A binder for this site on the regulatory protein GemA of Gracilinema caldarium faces a mixed chemical problem. The largely helical surface sets aromatic and aliphatic side chains among charges of both signs, so covering its nonpolar parts risks stripping water from polar groups that then need new partners.

The target sequence is: MESLQKQTWMKLIHTARRQLNLDDEAYRSILQGAAGVASSKDLQTSNQFDEVMKAFKNLGFRYRQKQEVILPNRASKAQIAYIKKLWDLGSRTKTEAGLRHFLQRIAHVDHVNFLTKQQASAVILALQDVTKKAQKEEPNQDSIK

The starting antibody Fv is: VH: DVQLQESGPGLVKPSQSLSLTCSVTGYSITSALNWNWIRQFPGNKLEWMGYIGYDGNTRYNPSLKNRVSITRDTSKNQFFLKLNSVTAEDTARYYCTREVFGFDYWGQGTLVTVSA VL: DIVMTQSQKFMSTSVGDRVSITCKASQNVDEFVAWYQQKPGQSPKLLIYSASSRHTGVPDRFTGSGSGTDFTLTINNMKSEDLADYFCQQDDGYPLTFGAGTKLELK

The predicted pose of the binder on its target:
Amino acid sequence: MESLQKQTWMKLIHTARRQLNLDDEAYRSILQGAAGVASSKDLQTSNQFDEVMKAFKNLGFRYRQKQEVILPNRASKAQIAYIKKLWDLGSRTKTEAGLRHFLQRIAHVDHVNFLTKQQASAVILALQDVTKKAQKEEPNQDSIK
Amino acid sequence: DVQLQESGPGLVKPSQSLSLTCSVTGYSITSALNWNWIRQFPGNKLEWMGYIGYDGNTRYNPSLKNRVSITRDTSKNQFFLKLNSVTAEDTARYYCTREVFGFDYWGQGTLVTVSA
Amino acid sequence: DIVMTQSQKFMSTSVGDRVSITCKASQNVDEFVAWYQQKPGQSPKLLIYSASSRHTGVPDRFTGSGSGTDFTLTINNMKSEDLADYFCQQDDGYPLTFGAGTKLELK
């Protein structure tokens, strides 16, 4: 699980370096400044990864779905949006910590953005099972307290 | 409806291996979720043993590391528990379960007695 | 390992009472606690997940509360069919761990 997570982080960071056309000195300076590490393989926490990706985004990095995109078989924007919708419908505790915990349990990733298509399909199926059992689809018939 | 059912020998001799089967109907074990083994000792203590995920990924309770393995046969929609080198302390009722938010479906459980 | 402590092994109660069963985690587990009911000769049955979310088909007299380390399962208007063992379980961290259980008995 952690090995796959680090592989995902490293691929995203290297994609950002390529997109931004960073030389080695600029790239290492960004890693050191954002996360205090000299190499992407030295990242230990999701917070460090998030700070690195914020720095790349501030320099103009954008996620893409073309060839050379961040992850092979990446979940589509529609899948991610549907997961978020199902999360809001099926859970009384609708926190980001709750969603992260669920994704770690079911798909072994820390964020929806790191889901593959297969992982996103599994998450959707899991949430659909809980959502359909917990709520009726009738108008004005949300779970009343 | 989702159903899980355990099967296997109810009596195992010490130092041998315990092998159990969980047969699942109403949900494909390769579609989603984690498929778990949990045991309940005399005196009602529950212990999570491990799971195999929809993707074949496994995780085990560290207290059982080196003795436990969980495998599956996706064509039969079954997953399996193997516990090696058993002792009398492994006498328990063994359950297979499905995990989403908590363990929402349980088998009926099968009693395994380890006795000489 | 995260230890889940149910300090009372037995609780005496009467039909119609309000019963509260407590569970304490050895460290912060946020809201990631589930509650199970087990009647004699039966498998555990999920009641509550994520501290306060009621599983489908569970009567609304069962409510869960708490976060962090202190969790409570409350049964309002106790019924005879509620006589059972009750277990808490954390799913914040591996290995997943259960409390030792609380048995509800009639006075």

All structures and binding effects here are model predictions, and experiments might show otherwise. Numbering is sequential along each chain, not an antibody scheme. Binder residues are marked heavy or light, and unmarked residues are the target's. Each mutant is made from the baseline, the best design so far.

Owing to heavy p.Tyr54Asn/p.Phe101Tyr with light p.Asp91Asn, the complex is predicted to weaken greatly. In the baseline, heavy Phe101 sits against Trp87, Phe102, Leu127 and Val130, heavy Tyr54 meets Ala122, and the light Asp91 backbone hydrogen-bonds to His101 and Arg105. A hydroxyl may suit that nonpolar cluster poorly, but the mutant cannot be placed reliably enough to tell.

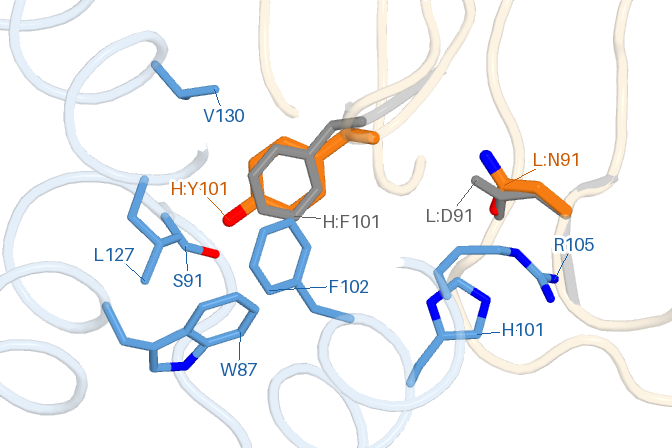
Heavy p.Phe101Tyr and light p.Asp91Asn are overlaid on the earlier pose near Trp87, His101, Phe102 and Arg105, with old side chains gray, new ones orange and target residues blue. Dashes in these pictures mark polar contacts in a single prediction; the discussion ignores those that don't recur across predictions.

For the light p.Ser53Asp/p.Asp92Gln mutant, predicted affinity rises. Light Ser53 only rests against Arg92, whereas aspartate also hydrogen-bonds to the backbone and side chain of Thr93, a plausible source of the gain. Light position 92 stays peripheral, and light Leu96 now meets Arg105. Both replacements enter the baseline.

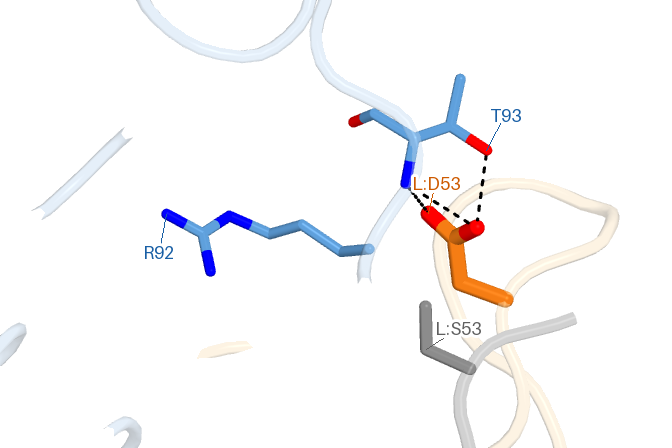
Light p.Ser53Asp is shown beside Arg92 and Thr93.

The computed outcome for heavy p.Asn57Arg/p.Tyr105Gly with light p.Phe32Ser is a loss. Heavy Arg57 reaches His108, but heavy Gly105 gives up Lys133, and light Ser32 merely grazes His101 where the ring covered Ala97, Gly98 and His101. The binder also shifts, and the lost aromatic surface probably outweighs the new contacts.

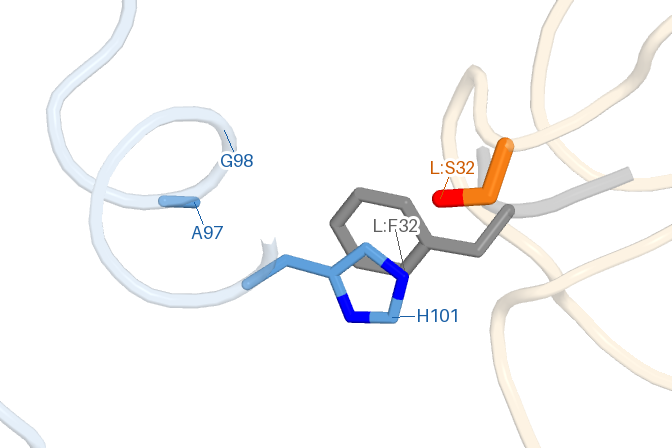
Light p.Phe32Ser is shown with Ala97, Gly98 and His101.

Heavy p.Leu33Phe/p.Asn57Gly/p.Val100Asn, placed in the baseline, shifts predicted binding favorably. The larger heavy Phe33 extends from Ala126 to Asp129. Heavy Asn100 trades valine's contact with Val130 for packing and a backbone hydrogen bond at Ala126, while heavy Gly57 surrenders only a faint touch on His108. A closer fit to this helix may explain the gain, though no replacement is tested alone. All three are kept.

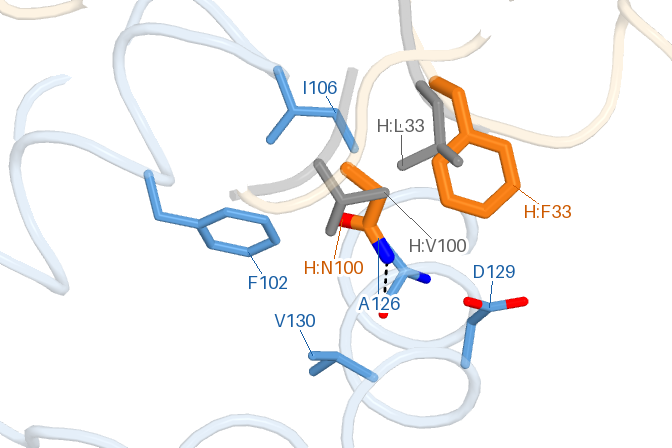
Heavy p.Leu33Phe/p.Val100Asn is shown near Ala126, Asp129 and Val130.

Heavy p.Tyr54Gln with light p.Phe32Arg is likely a severe setback. In the baseline, heavy Tyr54 lies against Ile106, Gln118 and Ala122, and light Phe32 covers the helix around Gly98. Flexible polar chains may be poor substitutes for flat rings, but there is no trustworthy pose to inspect.

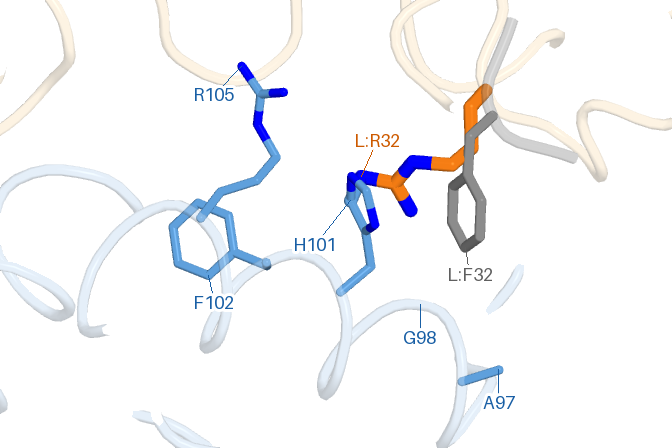
Light p.Phe32Arg is shown with Ala97, Gly98 and His101.

Owing to heavy p.Tyr27Arg with light p.Tyr94Asn, the modelled complex strengthens. Heavy Tyr27 hardly reaches Leu125, but arginine forms a salt bridge with Asp129. That seems to outweigh the hydrogen bond and packing that light Tyr94 offered Arg105. Both replacements are carried forward.

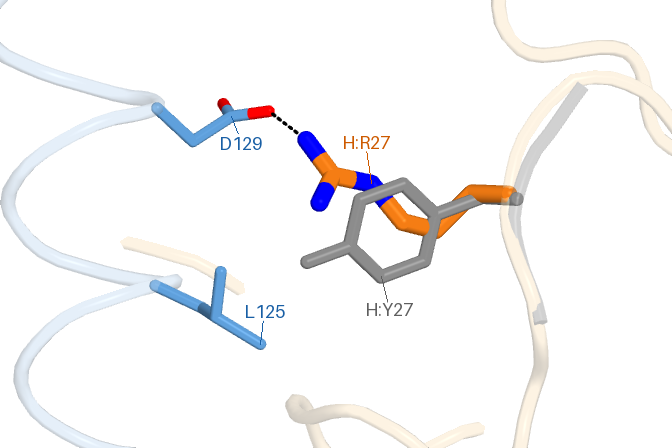
Heavy p.Tyr27Arg is shown with Leu125 and Asp129.

For the heavy p.Glu99Phe/p.Asp104Glu mutant, expected affinity falls. Heavy Glu99 pairs with Arg105, whereas phenylalanine finds no lasting contact. Heavy Glu104 gains a salt bridge to Lys133 but remains near the like charge of Asp129, so the new pair apparently does not repay the old one.

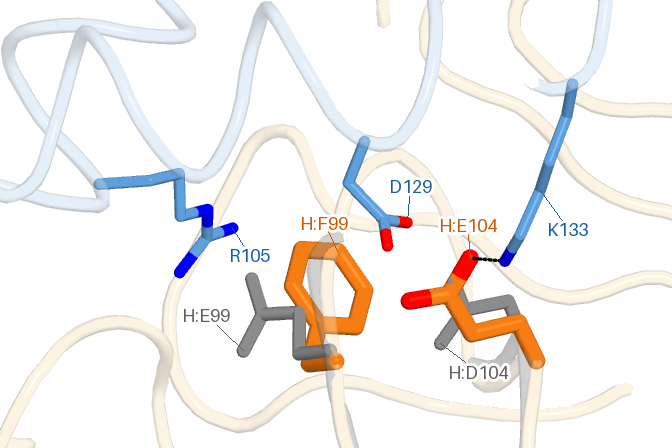
Heavy p.Glu99Phe/p.Asp104Glu is shown with Arg105, Asp129 and Lys133.

The predicted outcome for heavy p.Asn34Ser/p.Glu99Gly is a large loss. Heavy Asn34 holds the backbone of Arg105 and heavy Glu99 its charge, and neither shorter residue reaches the target. Light Asp91 picks up a salt bridge to Arg105, yet this seems no substitute for the original grip.

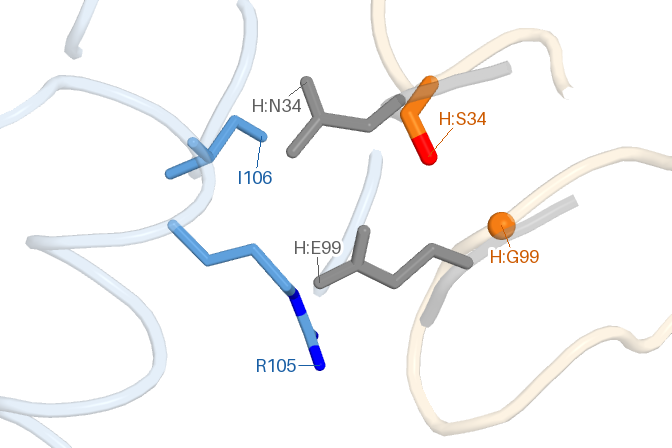
Heavy p.Asn34Ser/p.Glu99Gly is shown beside Arg105 and Ile106.

Heavy p.Asp104Phe with light p.Leu96Asp shifts computed binding sharply for the worse. Locally both look attractive: the first removes a like charge near Asp129, and the second turns packing against Arg105 into a salt bridge. Elsewhere, however, heavy Arg27 loses Asp129, heavy Phe101 loses Trp87 and light Asp53 loses the Thr93 backbone, which probably costs more.

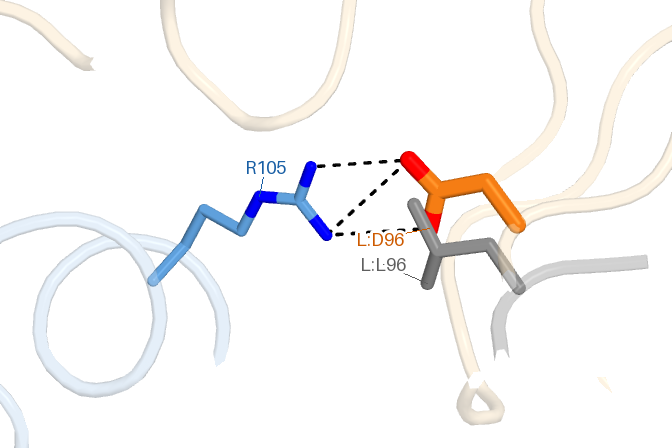
Light p.Leu96Asp is shown beside Arg105.

Light p.Phe32Leu/p.Asp91Asn is likely a major setback. Light Leu32 keeps His101 but leaves Ala97 and Gly98, suggesting that nonpolar character cannot replace a ring's breadth. Light Asn91 retains its backbone hydrogen bond to His101 but not the side-chain one, and the heavy Arg27 salt bridge also disappears.

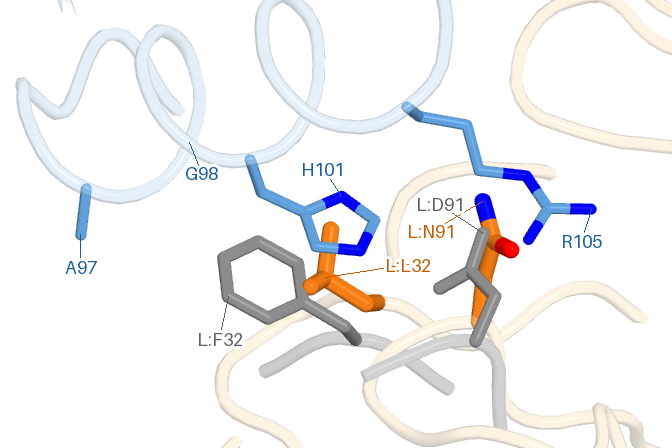
Light p.Phe32Leu/p.Asp91Asn is shown with Ala97, Gly98, His101 and Arg105.

Owing to heavy p.Phe33Ile/p.Phe101Leu, the complex is expected to weaken markedly. The two rings cover Ala126 and Asp129 on one hand and the Trp87 cluster on the other. Smaller branched chains may underfill these surfaces, although the mutant's placement is too uncertain to confirm it.

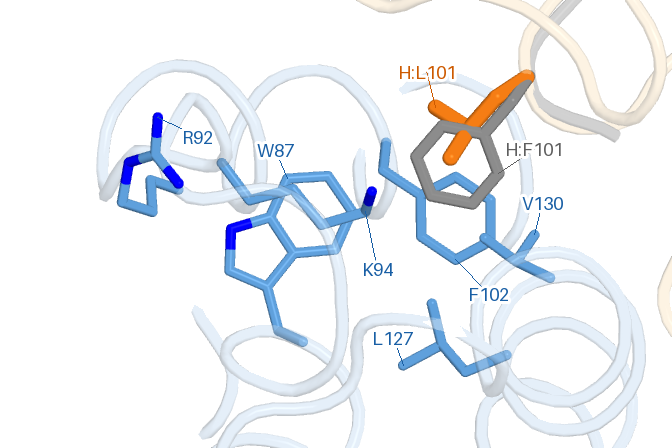
Heavy p.Phe101Leu is shown among Trp87, Phe102, Leu127 and Val130.

For heavy p.Asn100Asp with light p.Ser52Glu, predicted affinity falls steeply. Unlike an amide, the heavy Asp100 carboxylate cannot donate a hydrogen bond to the Ala126 backbone, and it brings negative charge close to Asp129. Light position 52 only skims Thr93 either way, making the heavy replacement the likelier cause.

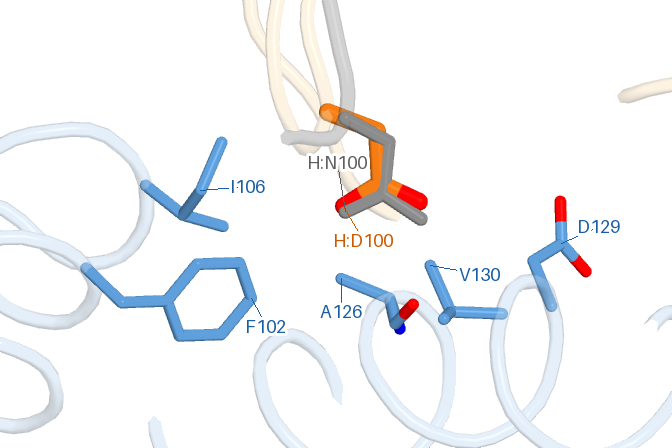
Heavy p.Asn100Asp is shown near Ala126, Asp129 and Val130.

The modelled outcome for heavy p.Phe101Val with light p.Tyr49Arg is a large loss. Heavy Val101 keeps only Phe102 of the nonpolar cluster. The framework residue light Tyr49 leans on Arg92, whereas arginine, perhaps repelled, just brushes Val130. The light Asp53 hydrogen bonds to Thr93 vanish too.

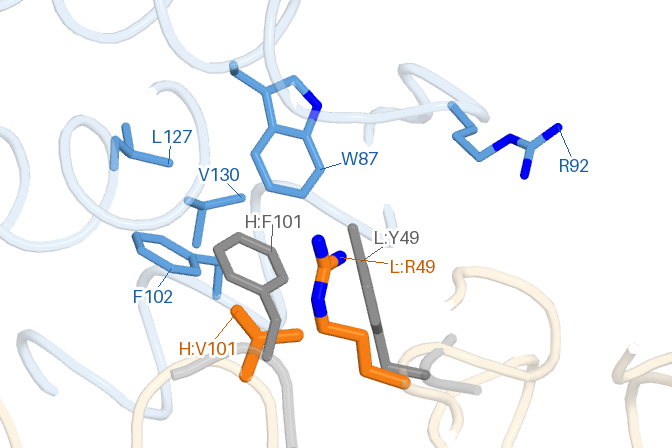
Heavy p.Phe101Val and light p.Tyr49Arg are shown with Trp87, Arg92, Phe102 and Val130.

Heavy p.Phe101Met with light p.Asp53Val, placed in the baseline, shifts predicted binding unfavorably. Flexible methionine retains Trp87, Phe102 and Val130 but misses Leu127. Light Val53, lacking a polar side chain, lets go of Arg92 and Thr93, and light Glu31 loses its hydrogen bond to Thr95. Either replacement could be responsible.

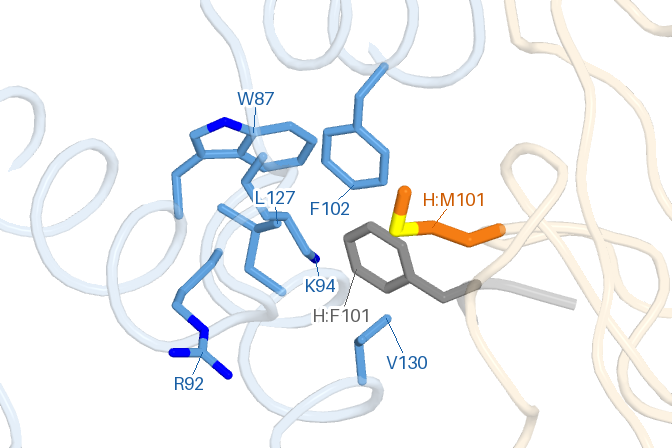
Heavy p.Phe101Met is shown among Trp87, Phe102, Leu127 and Val130.

Heavy p.Asp104Asn with light p.Asp53Tyr is likely a setback. Local contacts do not explain it: heavy Asn104 removes a like charge near Asp129, and light Tyr53 preserves the bonds to Thr93 while adding one to the Arg92 backbone. The cost may lie elsewhere, as heavy Arg27 releases Asp129 and light Glu31 releases Thr95.

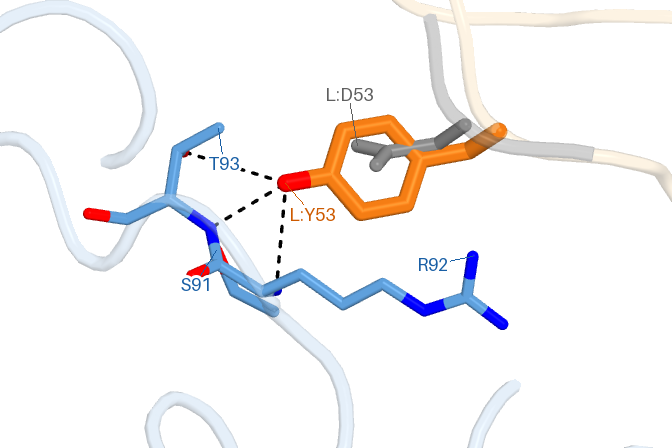
Light p.Asp53Tyr is shown beside Ser91, Arg92 and Thr93.

Owing to heavy p.Phe33Val/p.Phe101Tyr, the computed complex weakens greatly. Valine offers less surface than the ring spanning Ala126 and Asp129, and tyrosine would bring a hydroxyl to the Trp87 cluster. With no dependable pose, both explanations remain conjecture.

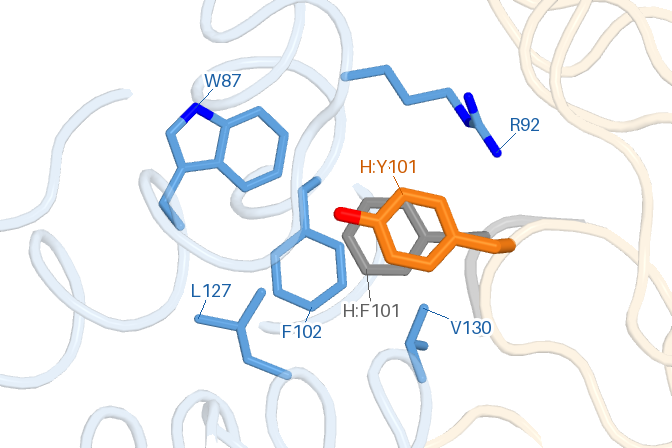
Heavy p.Phe101Tyr is shown among Trp87, Phe102, Leu127 and Val130.

For heavy p.Tyr54Leu with light p.Tyr49Leu, expected affinity falls far below the baseline. Heavy Leu54 keeps Ala122 but loses Ile106 and Gln118, and light Leu49 no longer meets Arg92. Leucine apparently lacks the reach of these rings, and new contacts between heavy Tyr105 and Lys133 do not compensate.

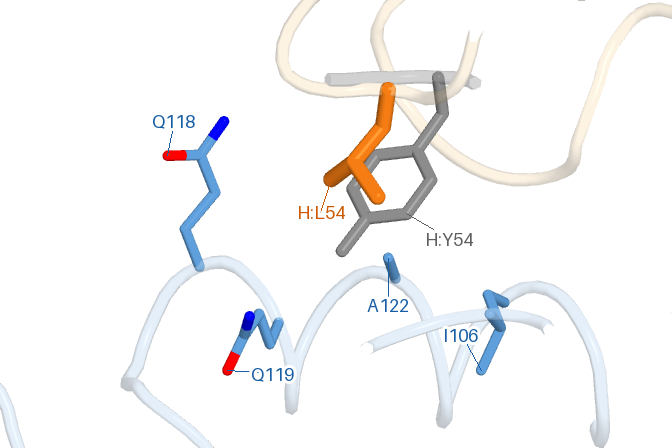
Heavy p.Tyr54Leu is shown with Ile106, Gln118, Gln119 and Ala122.

The best design overall combines heavy p.Tyr27Arg/p.Leu33Phe/p.Asn57Gly/p.Val100Asn with light p.Ser53Asp/p.Asp92Gln/p.Tyr94Asn. It is predicted to bind far better than the start, through a confidently modelled interface.

Its sequence is: VH: DVQLQESGPGLVKPSQSLSLTCSVTGRSITSAFNWNWIRQFPGNKLEWMGYIGYDGGTRYNPSLKNRVSITRDTSKNQFFLKLNSVTAEDTARYYCTRENFGFDYWGQGTLVTVSA VL: DIVMTQSQKFMSTSVGDRVSITCKASQNVDEFVAWYQQKPGQSPKLLIYSASDRHTGVPDRFTGSGSGTDFTLTINNMKSEDLADYFCQQDQGNPLTFGAGTKLELK

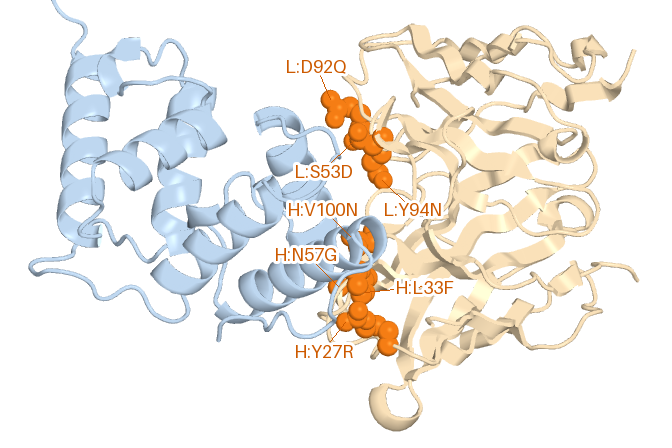
The final complex is shown with the target pale blue, the binder pale orange and side chains that differ from the start as orange spheres.

Because replacements always come in groups, preferences at single positions are inferences. The predictions favor broad aromatic side chains on the packing surfaces: heavy Phe101 against Trp87, Phe102, Leu127 and Val130, heavy Phe33 over Ala126, heavy Tyr54 by Ile106 and Ala122, light Phe32 over Gly98 and His101, and light Tyr49 against Arg92.

Around these they favor matched polar partners. Heavy Arg27 and heavy Arg98 pair with Asp129, while heavy Glu99 and heavy Asn34 hold Arg105. The Ala126 backbone suits a donor such as heavy Asn100, and Thr93 and His101 suit acceptors such as light Asp53 and light Asp91.

They disfavor designs that shrink the rings, add a hydroxyl at heavy 101, put an acid at heavy 100 or remove the one at heavy 99. They also weigh against gaining a salt bridge or relieving a repulsion when established contacts are lost in exchange.